# Side-chain replacements in a minibinder against Ladderlectin-like

The target is Ladderlectin-like, a protein from fish of the group Euteleosteomorpha; the sequence used here may represent one domain.

Target sequence: PVLEEAAAPESRFNYCPDGWYSHNSRCFIVSNTASTWFSAEEHCTGLGAHLASATNPREYAFLQEITKRSGLSNAWLGGFRLQSRWMWIDSQGLYYTNWYSQSSSSSYPCMYLTTSNGWCNTQCTSSLRFICSKNPFTC

Starting minibinder, 92 residues: SRARFLRKLAQAKREFRAQIAPLSPNQRRRGLRQAALLYKVVKKTYKKMPVDEMIQGIRDMNKMIAAYVRANPGDDGPAGDDELDDALFDNN

Backbone model:
């Protein structure tokens, strides 16, 4: 009936915008442009999003796959370090880790995924394409 | 404590403004916008590490942002609203 469609529960009609991938109730898009880590986060916030977090192995594998589909071998994620502690810019808890390589240099506080391995860190001024993530639309 | 964190964060923000003060209006706007993104998340998570350590990390990031916008003056965006960008910086 028309009334049921108009009143459908939020959990049944979660949608990502056209051009975004859907995974586990979150939306993702790989950028068409490369930028520094901070400029990438600024771009994502202009889309109502943040640089993506990877909170479990299936999510990281999914991010690797969409990055590879875009012809890339790496991309910025939303991980950054303040002194000794890594954090996600989208405020997700950073409990799952999957480092392929981690430099202890204070010059390398920004995180990027690799399509073949775990994630790495580098200087935030490097120019990489990136992945934005946001919550789906609710209907 | 939260009060100590906010007081030290305000000090770090003042230091950042001094670092970018001699730059062009567009460079300053870009620096303020990018730094504000950092402050928004740290205000939600400041309890997860010692205050002095978190503030030093913020200072390190601020220096990196300032150095980048200083080195890249030709990347001018549309003219912004300085009062709005100031408010976003101060309120985050």
């Amino acid at each position: 009936p028309v009334l049921e469609e108009a009143a459908a529960p939020e959990s049944r009609f979660n949608y990502c915008p056209d051009g975004w991938y859907s995974h586990n109730s979150r939306c993702f898009i790989v950028s068409n442009t490369a930028s520094t880590w901070f400029s990438a986060e600024e771009h994502c916030t202009g889309l109502g999003a943040h640089l993506a977090s990877a909170t479990n192995p299936r999510e990281y594998a999914f991010l690797q796959e969409i990055t590879k589909r875009s012809g890339l071998s790496n991309a910025w994620l939303g991980g950054f370090r303040l002194q000794s502690r890594w954090m996600w810019i989208d405020s997700q808890g950073l409990y799952y880790t999957n480092w392929y390589s981690q430099s202890s240099s204070s010059s390398y506080p920004c995180m990027y995924l690799t399509t073949s391995n775990g994630w790495c860190n580098t200087q935030c001024t490097s120019s990489l394409r990136f992945i934005c993530s946001k919550n789906p639309f609710t209907c | 404590s939260r009060a100590r964190f906010l007081r030290k964060l305000a000090q770090a923000k003042r230091e950042f403004r001094a670092q970018i003060a001699p730059l062009s209006p567009n460079q300053r706007r870009r620096g303020l916008r990018q730094a504000a993104l950092l402050y928004k998340v740290v205000k939600k998570t400041y309890k997860k590490m010692p205050v002095d350590e978190m503030i030093q990390g913020i200072r390190d990031m601020n220096k990196m942002i300032a150095a980048y916008v200083r080195a890249n003056p030709g990347d001018d965006g549309p003219a912004g609203d300085d009062e709005l960008d100031d408010a976003l910086f101060d309120n985050n």

The target site has a hydrophobic center formed by F38, F80, L82, M87 and I89. Acidic E41 and E42 border one side, and polar Q83, S84 and R85 another. The binder covers this surface mainly with helices 2 and 3.

All structures and binding effects described here are predicted by computation, and none has been measured. Each mutant is compared with the working design, the best variant up to that point. Residues belong to the binder unless marked as the target's.

## M61F

M61F is predicted to be tolerated, with no clear benefit. In helix 3, methionine rests against target F38, F80 and P109. Phenylalanine keeps those partners and adds target L82, suggesting that either large nonpolar side chain suits this patch. The working design keeps M61.

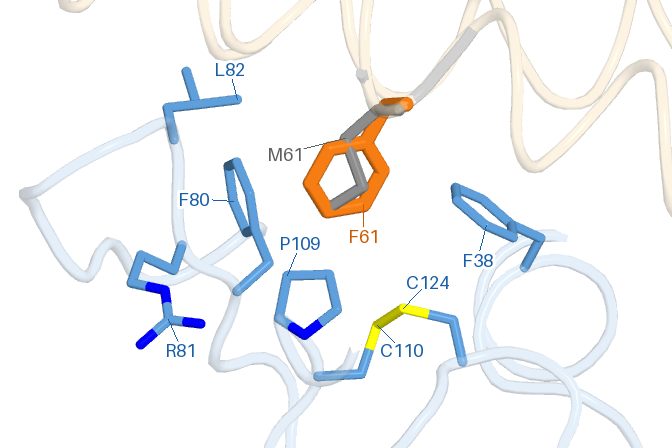
M61F beside target F38, F80, L82 and P109, with the old side chain gray, the new one orange and target residues blue. Dashes in these pictures mark polar contacts in a single prediction; some don't hold up in repeat predictions, and the text doesn't count them.

## K44T, M49E, G57N and Y68S

Together, K44T, M49E, G57N and Y68S give a large predicted loss and are dropped. Loop residue 49 trades packing against target L82 and R85 for a salt bridge to the latter. N57 moves against target L82 and Q83, while S68 only grazes target T36, where tyrosine rested. Lost nonpolar contact may outweigh the new charge pair, although no replacement is isolated.

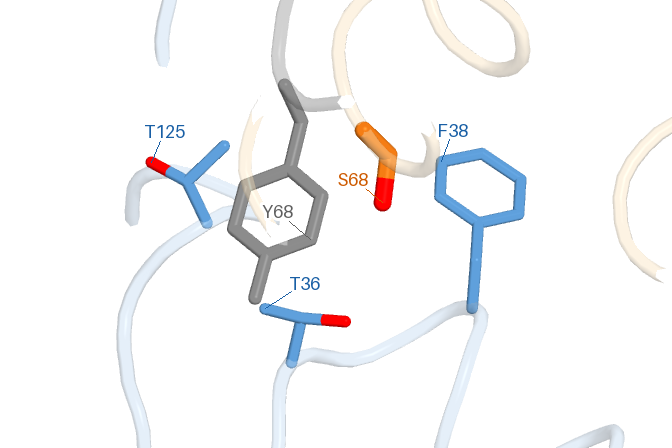
Y68S with target T36, F38 and T125.

## M64I

M64I brings a predicted gain and enters the working design. The methionine in helix 3 lies against target P109, whereas isoleucine only brushes target P109, C124 and T125. These lighter contacts do not explain the improvement.

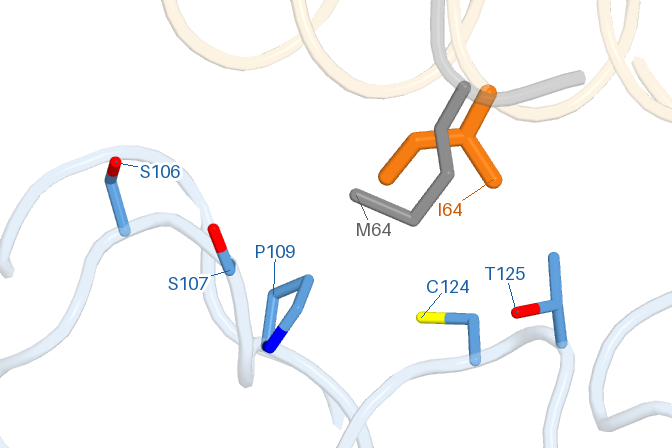
M64I near target P109, C124 and T125.

## Q34H, L37N, V41H and I65L

The combination of Q34H, L37N, V41H and I65L is predicted to be severely damaging and is set aside. In helix 2, N37 loses leucine's packing against target E41, E42 and T45. H41 forms hydrogen bonds with target S91 and the I89 backbone, but gives up valine's contact with target F80. H34 and L65 still meet target F38. Polar groups are costly to bury, which may contribute here.

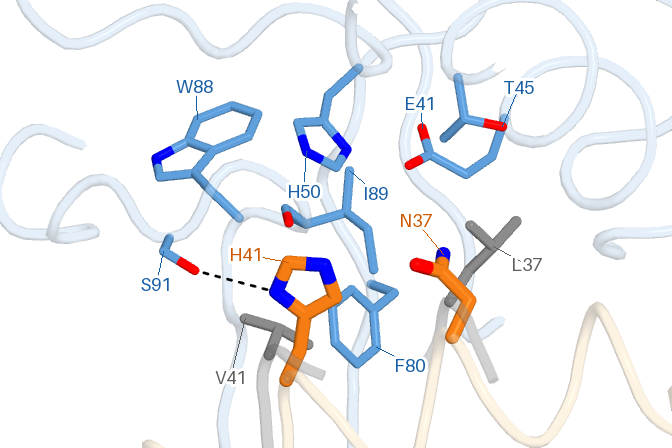
V41H and L37N with target E41, T45, F80, I89 and S91.

## Q34L, L38I, V42A and T45E

Q34L, L38I, V42A and T45E, all in helix 2, are predicted to be advantageous as a set and are carried forward. L34 gives up glutamine's hydrogen bonds and lies against target F38 and E42. I38 reaches target L82 as well as F80, while A42, like valine, only skims target L82. E45 keeps threonine's contact with target M87 and adds a salt bridge to target R85.

Better hydrophobic coverage and charge pairing are plausible causes, but the binder also shifts on the target, and no single replacement can take the credit.

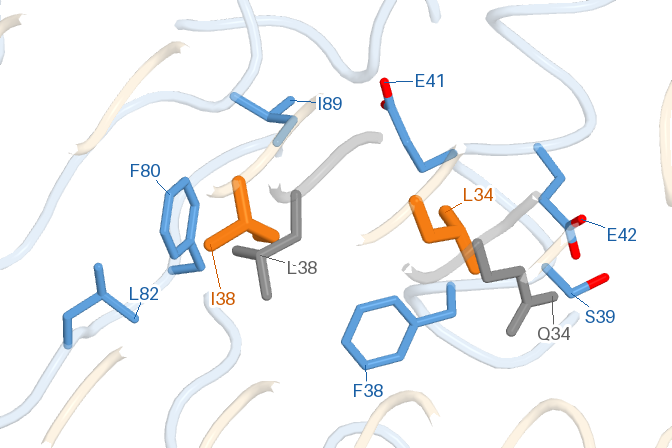
Q34L and L38I with target F38, E42, F80 and L82.

## L37V, K48F, Y68V and G77R

The mutant carrying L37V, K48F, Y68V and G77R is predicted to be neutral, so the working design stands. V68 loses tyrosine's hydrogen bonds to target E42 and the S39 backbone but stays against target F38. V37 retains target I89, F48 retains target R85, and loop position 77 remains out of contact. The binder repositions, bringing M61 against target F80 and P109, which may offset the losses.

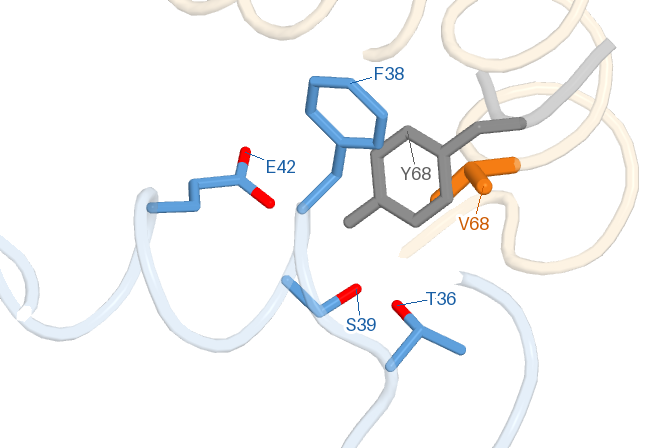
Y68V beside target T36, F38, S39 and E42.

## I38H

A predicted loss follows from I38H, and isoleucine stays. I38 sits against target F80 and L82; histidine meets target W37, F80 and I89 instead. Elsewhere, E53 loses its hydrogen bond to the target S84 backbone. A polar ring probably fits this hydrophobic center less well than an aliphatic side chain.

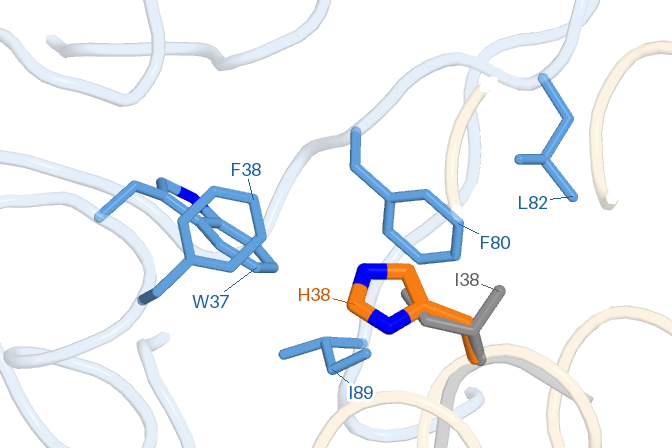
I38H among target W37, F80, L82 and I89.

## V41I

V41I leaves the prediction essentially unchanged and is not adopted. Both side chains reach from helix 2 to target F80, M87 and I89. There appears to be room for the extra carbon, but it finds no new partner.

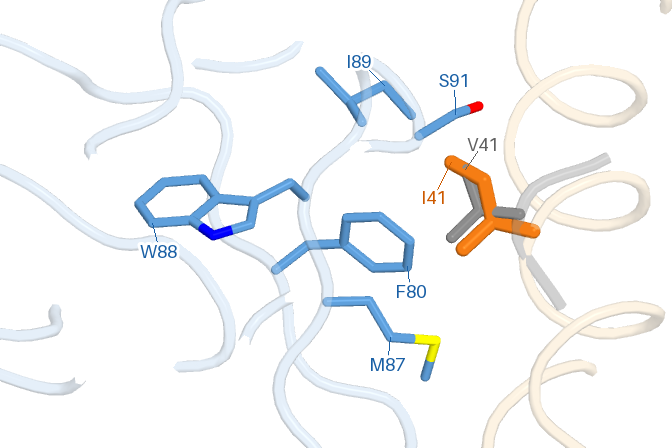
V41I with target F80, M87 and I89.

## K40F, K44R, I58V and P78K

K40F, K44R, I58V and P78K are predicted to be tolerated, without displacing the working design. F40 lies more fully against target S91, while R44 loses lysine's hydrogen bond to that residue's backbone. Position 58 still grazes target L82, and K78 loses proline's contact with target E42. These peripheral changes may be minor or may cancel.

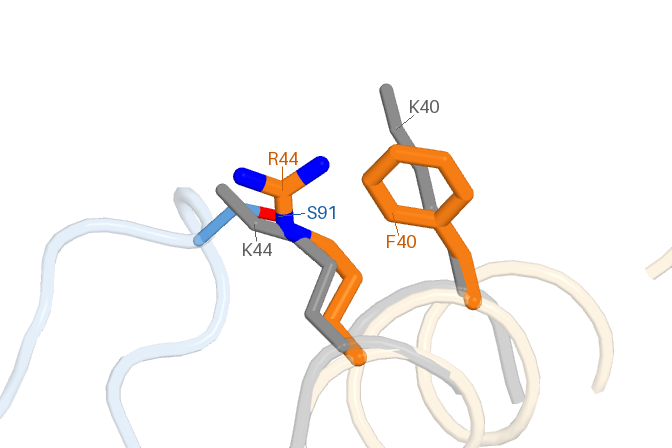
K44R and K40F near target S91.

## E53K, G57E, D76M and P78I

A large predicted loss rules out the mutant with E53K, G57E, D76M and P78I. In helix 3, E53 hydrogen-bonds to the side chain and backbone of target S84, and lysine does neither. E57 adds bulk against target L82 and Q83, while loop residues M76 and I78 make no lasting contact. Broken hydrogen bonds and a charge beside a leucine are both possible causes.

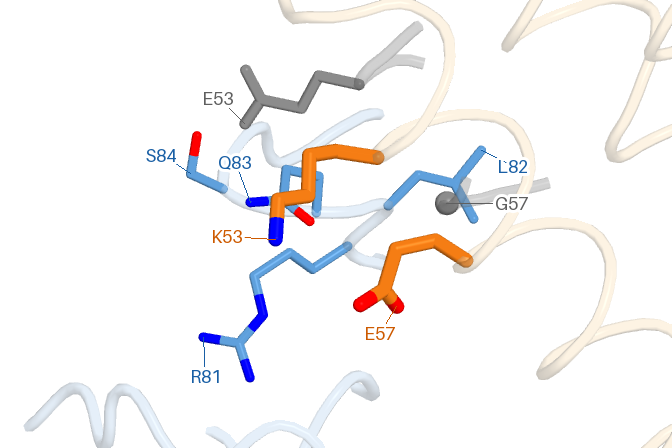
E53K and G57E with target L82, Q83 and S84.

## K40M, E53S, M54F and Y68R

Combining K40M, E53S, M54F and Y68R is predicted to be highly damaging, and none is kept. The short S53 no longer bonds to target S84. R68 leaves tyrosine's place against target F38, S39 and E42 for target T36. F54 preserves contact with target L82 and M87, and M40 has no stable partner. Weakening both ends of the helix 3 interface may explain the result.

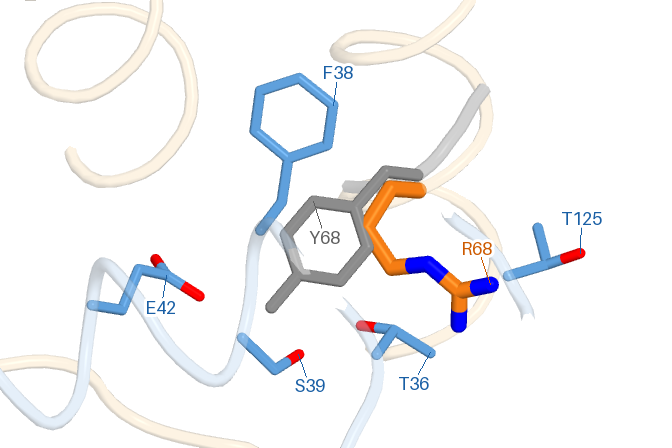
Y68R with target T36, F38, S39 and E42.

## R30K, L34F, K48G and M61Q

R30K, L34F, K48G and M61Q produce a large predicted loss and are discarded. K30 loses arginine's salt bridge to target E42, and G48 loses lysine's hydrogen bond to target Y95, while F34 keeps leucine's partners. Q61 stays against target L82 but leaves target F38. Since phenylalanine is tolerated at 61, glutamine's polarity is a reasonable suspect, though the other replacements may contribute.

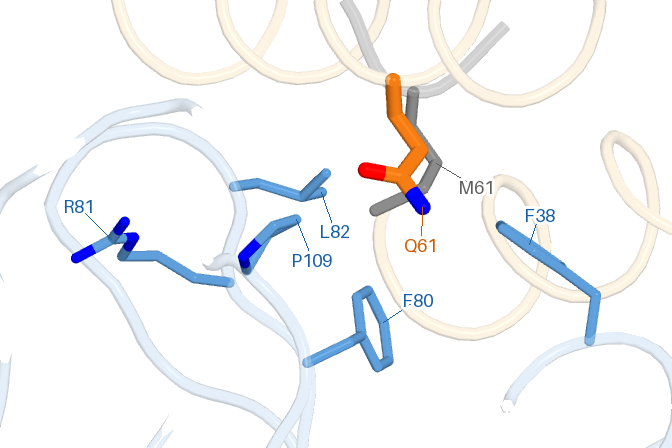
M61Q among target F38, F80, L82 and P109.

## K48Q, M49W, M54Y and D76V

With K48Q, M49W, M54Y and D76V, the outcome is a predicted loss, and the working design is retained. Y54 loses methionine's contacts with target L82 and M87, and Q48 only brushes target R85. W49 adds contact with target M87, while position 76 stays unengaged. The tryptophan apparently cannot make up for the packing lost around it.

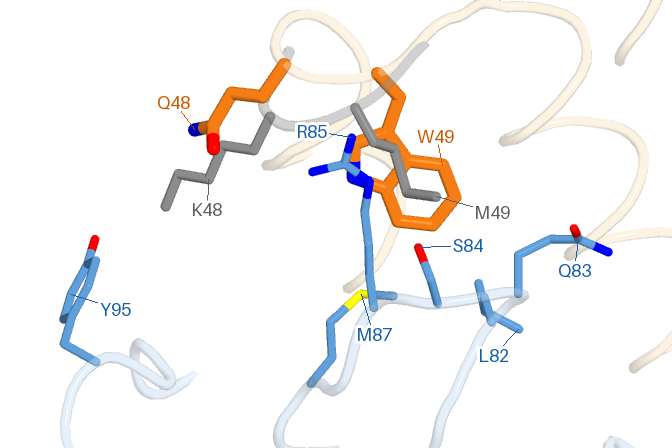
M49W and K48Q with target R85, M87 and Y95.

## Q56A

Q56A makes no appreciable predicted difference, and glutamine remains. Alanine in helix 3 still touches target Q83, so the glutamine amide probably contributes little.

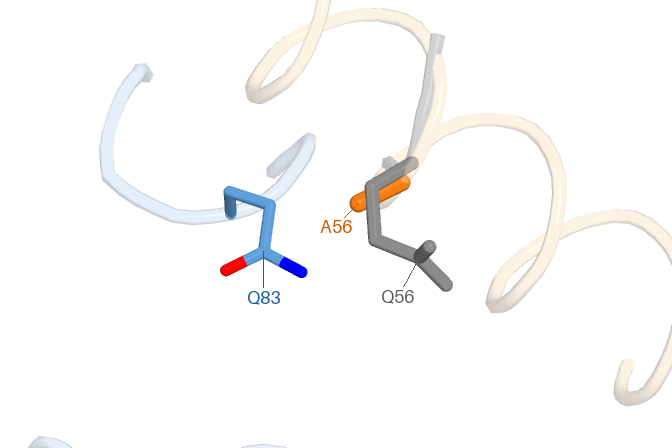
Q56A beside target Q83.

## P78N

P78N is predicted to be neutral and is not carried forward. The loop proline rests against target E42, whereas asparagine has no lasting partner. That contact appears dispensable, consistent with the earlier mutant containing P78K.

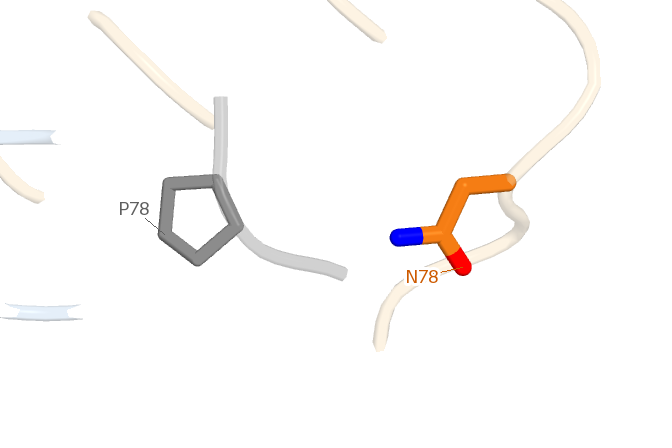
P78N, with the old binder superimposed on the new pose and no target residue near enough to draw.

## L37K

L37K yields neither a predicted gain nor a loss, so leucine stays. Leucine meets target E41, H50 and I89. Lysine gives up target H50 but forms a salt bridge with target E41 and a hydrogen bond with target T45. The new bonds may only repay the cost of lost packing and of stripping water from charged groups.

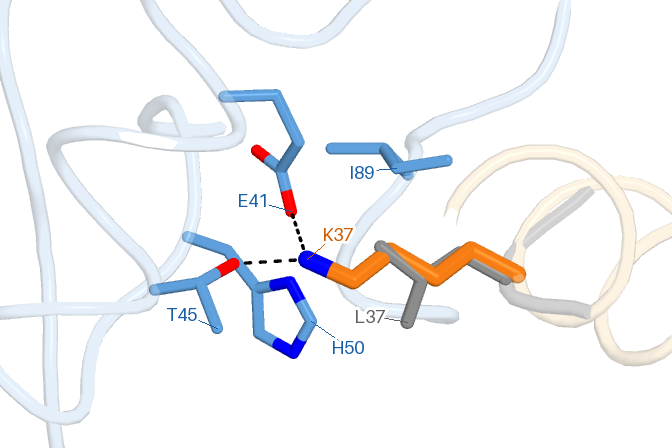
L37K with target E41, T45, H50 and I89.

## L37I

L37I is predicted to be tolerated, leaving the working design as it is. Isoleucine keeps target H50 and I89 but loses target E41. Every tolerated residue at 37 lies against target I89, which suggests that this is the useful contact.

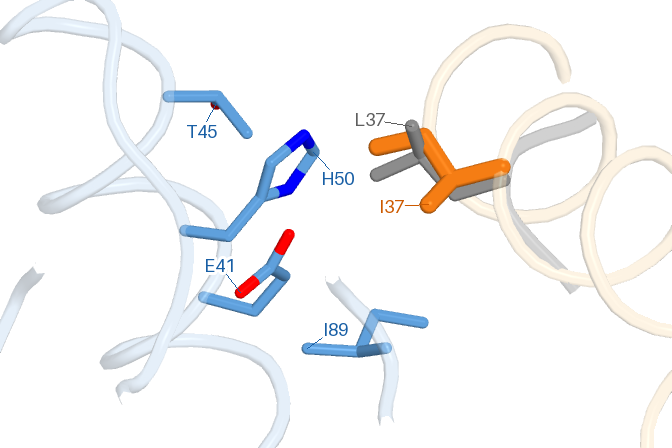
L37I with target E41, T45, H50 and I89.

## R30L, E45D, E53N and D60S

R30L, E45D, E53N and D60S are together predicted to be damaging and are not adopted. D45 preserves the salt bridge to target R85. L30 cannot pair with the charge of target E42, although R33 takes over that role. N53 and S60 lose the hydrogen bonds to target S84 and Q83 respectively, so a looser hold on that loop is a likely explanation.

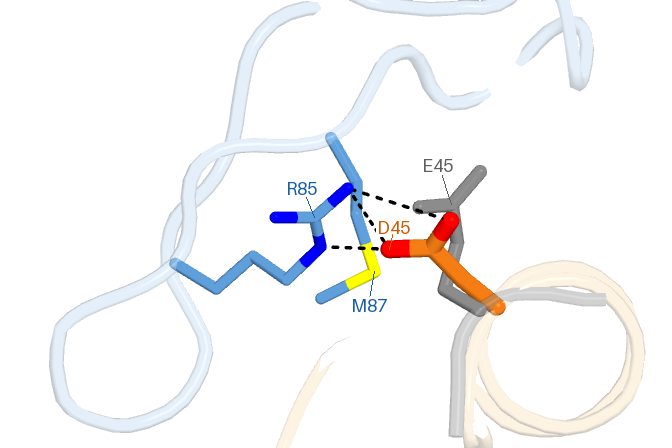
E45D beside target R85 and M87.

## The design with Q34L, L38I, V42A, T45E and M64I

The best design of the series combines M64I with Q34L, L38I, V42A and T45E. It shows a large predicted gain over the start, and its interface is modelled with confidence.

Final sequence: SRARFLRKLAQAKREFRAQIAPLSPNQRRRGLRLAALIYKVAKKEYKKMPVDEMIQGIRDMNKIIAAYVRANPGDDGPAGDDELDDALFDNN

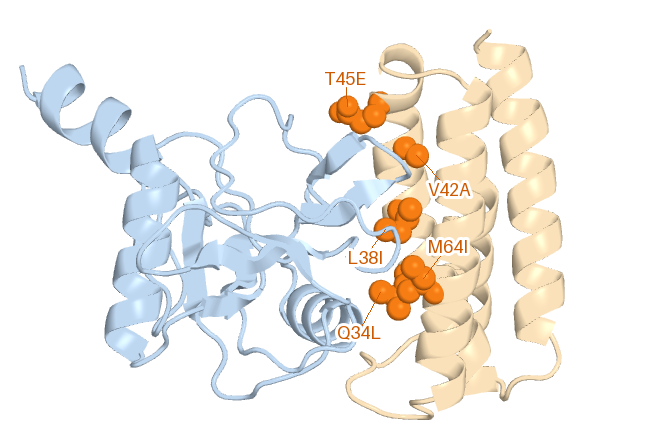
The whole final complex, with the target pale blue, the binder pale orange and side chains that differ from the start as orange spheres.

## What this target wants from a binder

The predictions favor nonpolar side chains over the center of the site. These include an aliphatic residue at 38 against target F80 and L82, valine or isoleucine at 41, methionine at 54, and methionine or phenylalanine at 61. L34, I64, I65 and Y68 gather around target F38, with isoleucine preferred to methionine at 64.

At the rim, they favor complementary polar groups: E53 for target S84, D60 for target Q83, E45 for target R85, and R30 for target E42. Every mutant that replaces E53 shows a predicted loss, although the evidence for all these rim positions comes from combined replacements.

Positions 56 and 78 appear permissive, and 37 accepts several side chains that reach target I89. The predictions disfavor histidine at 38 and, less certainly, polar residues at 41, 54 or 61, serine or arginine at 68, and replacements at 53 that give up the hydrogen bonds to target S84.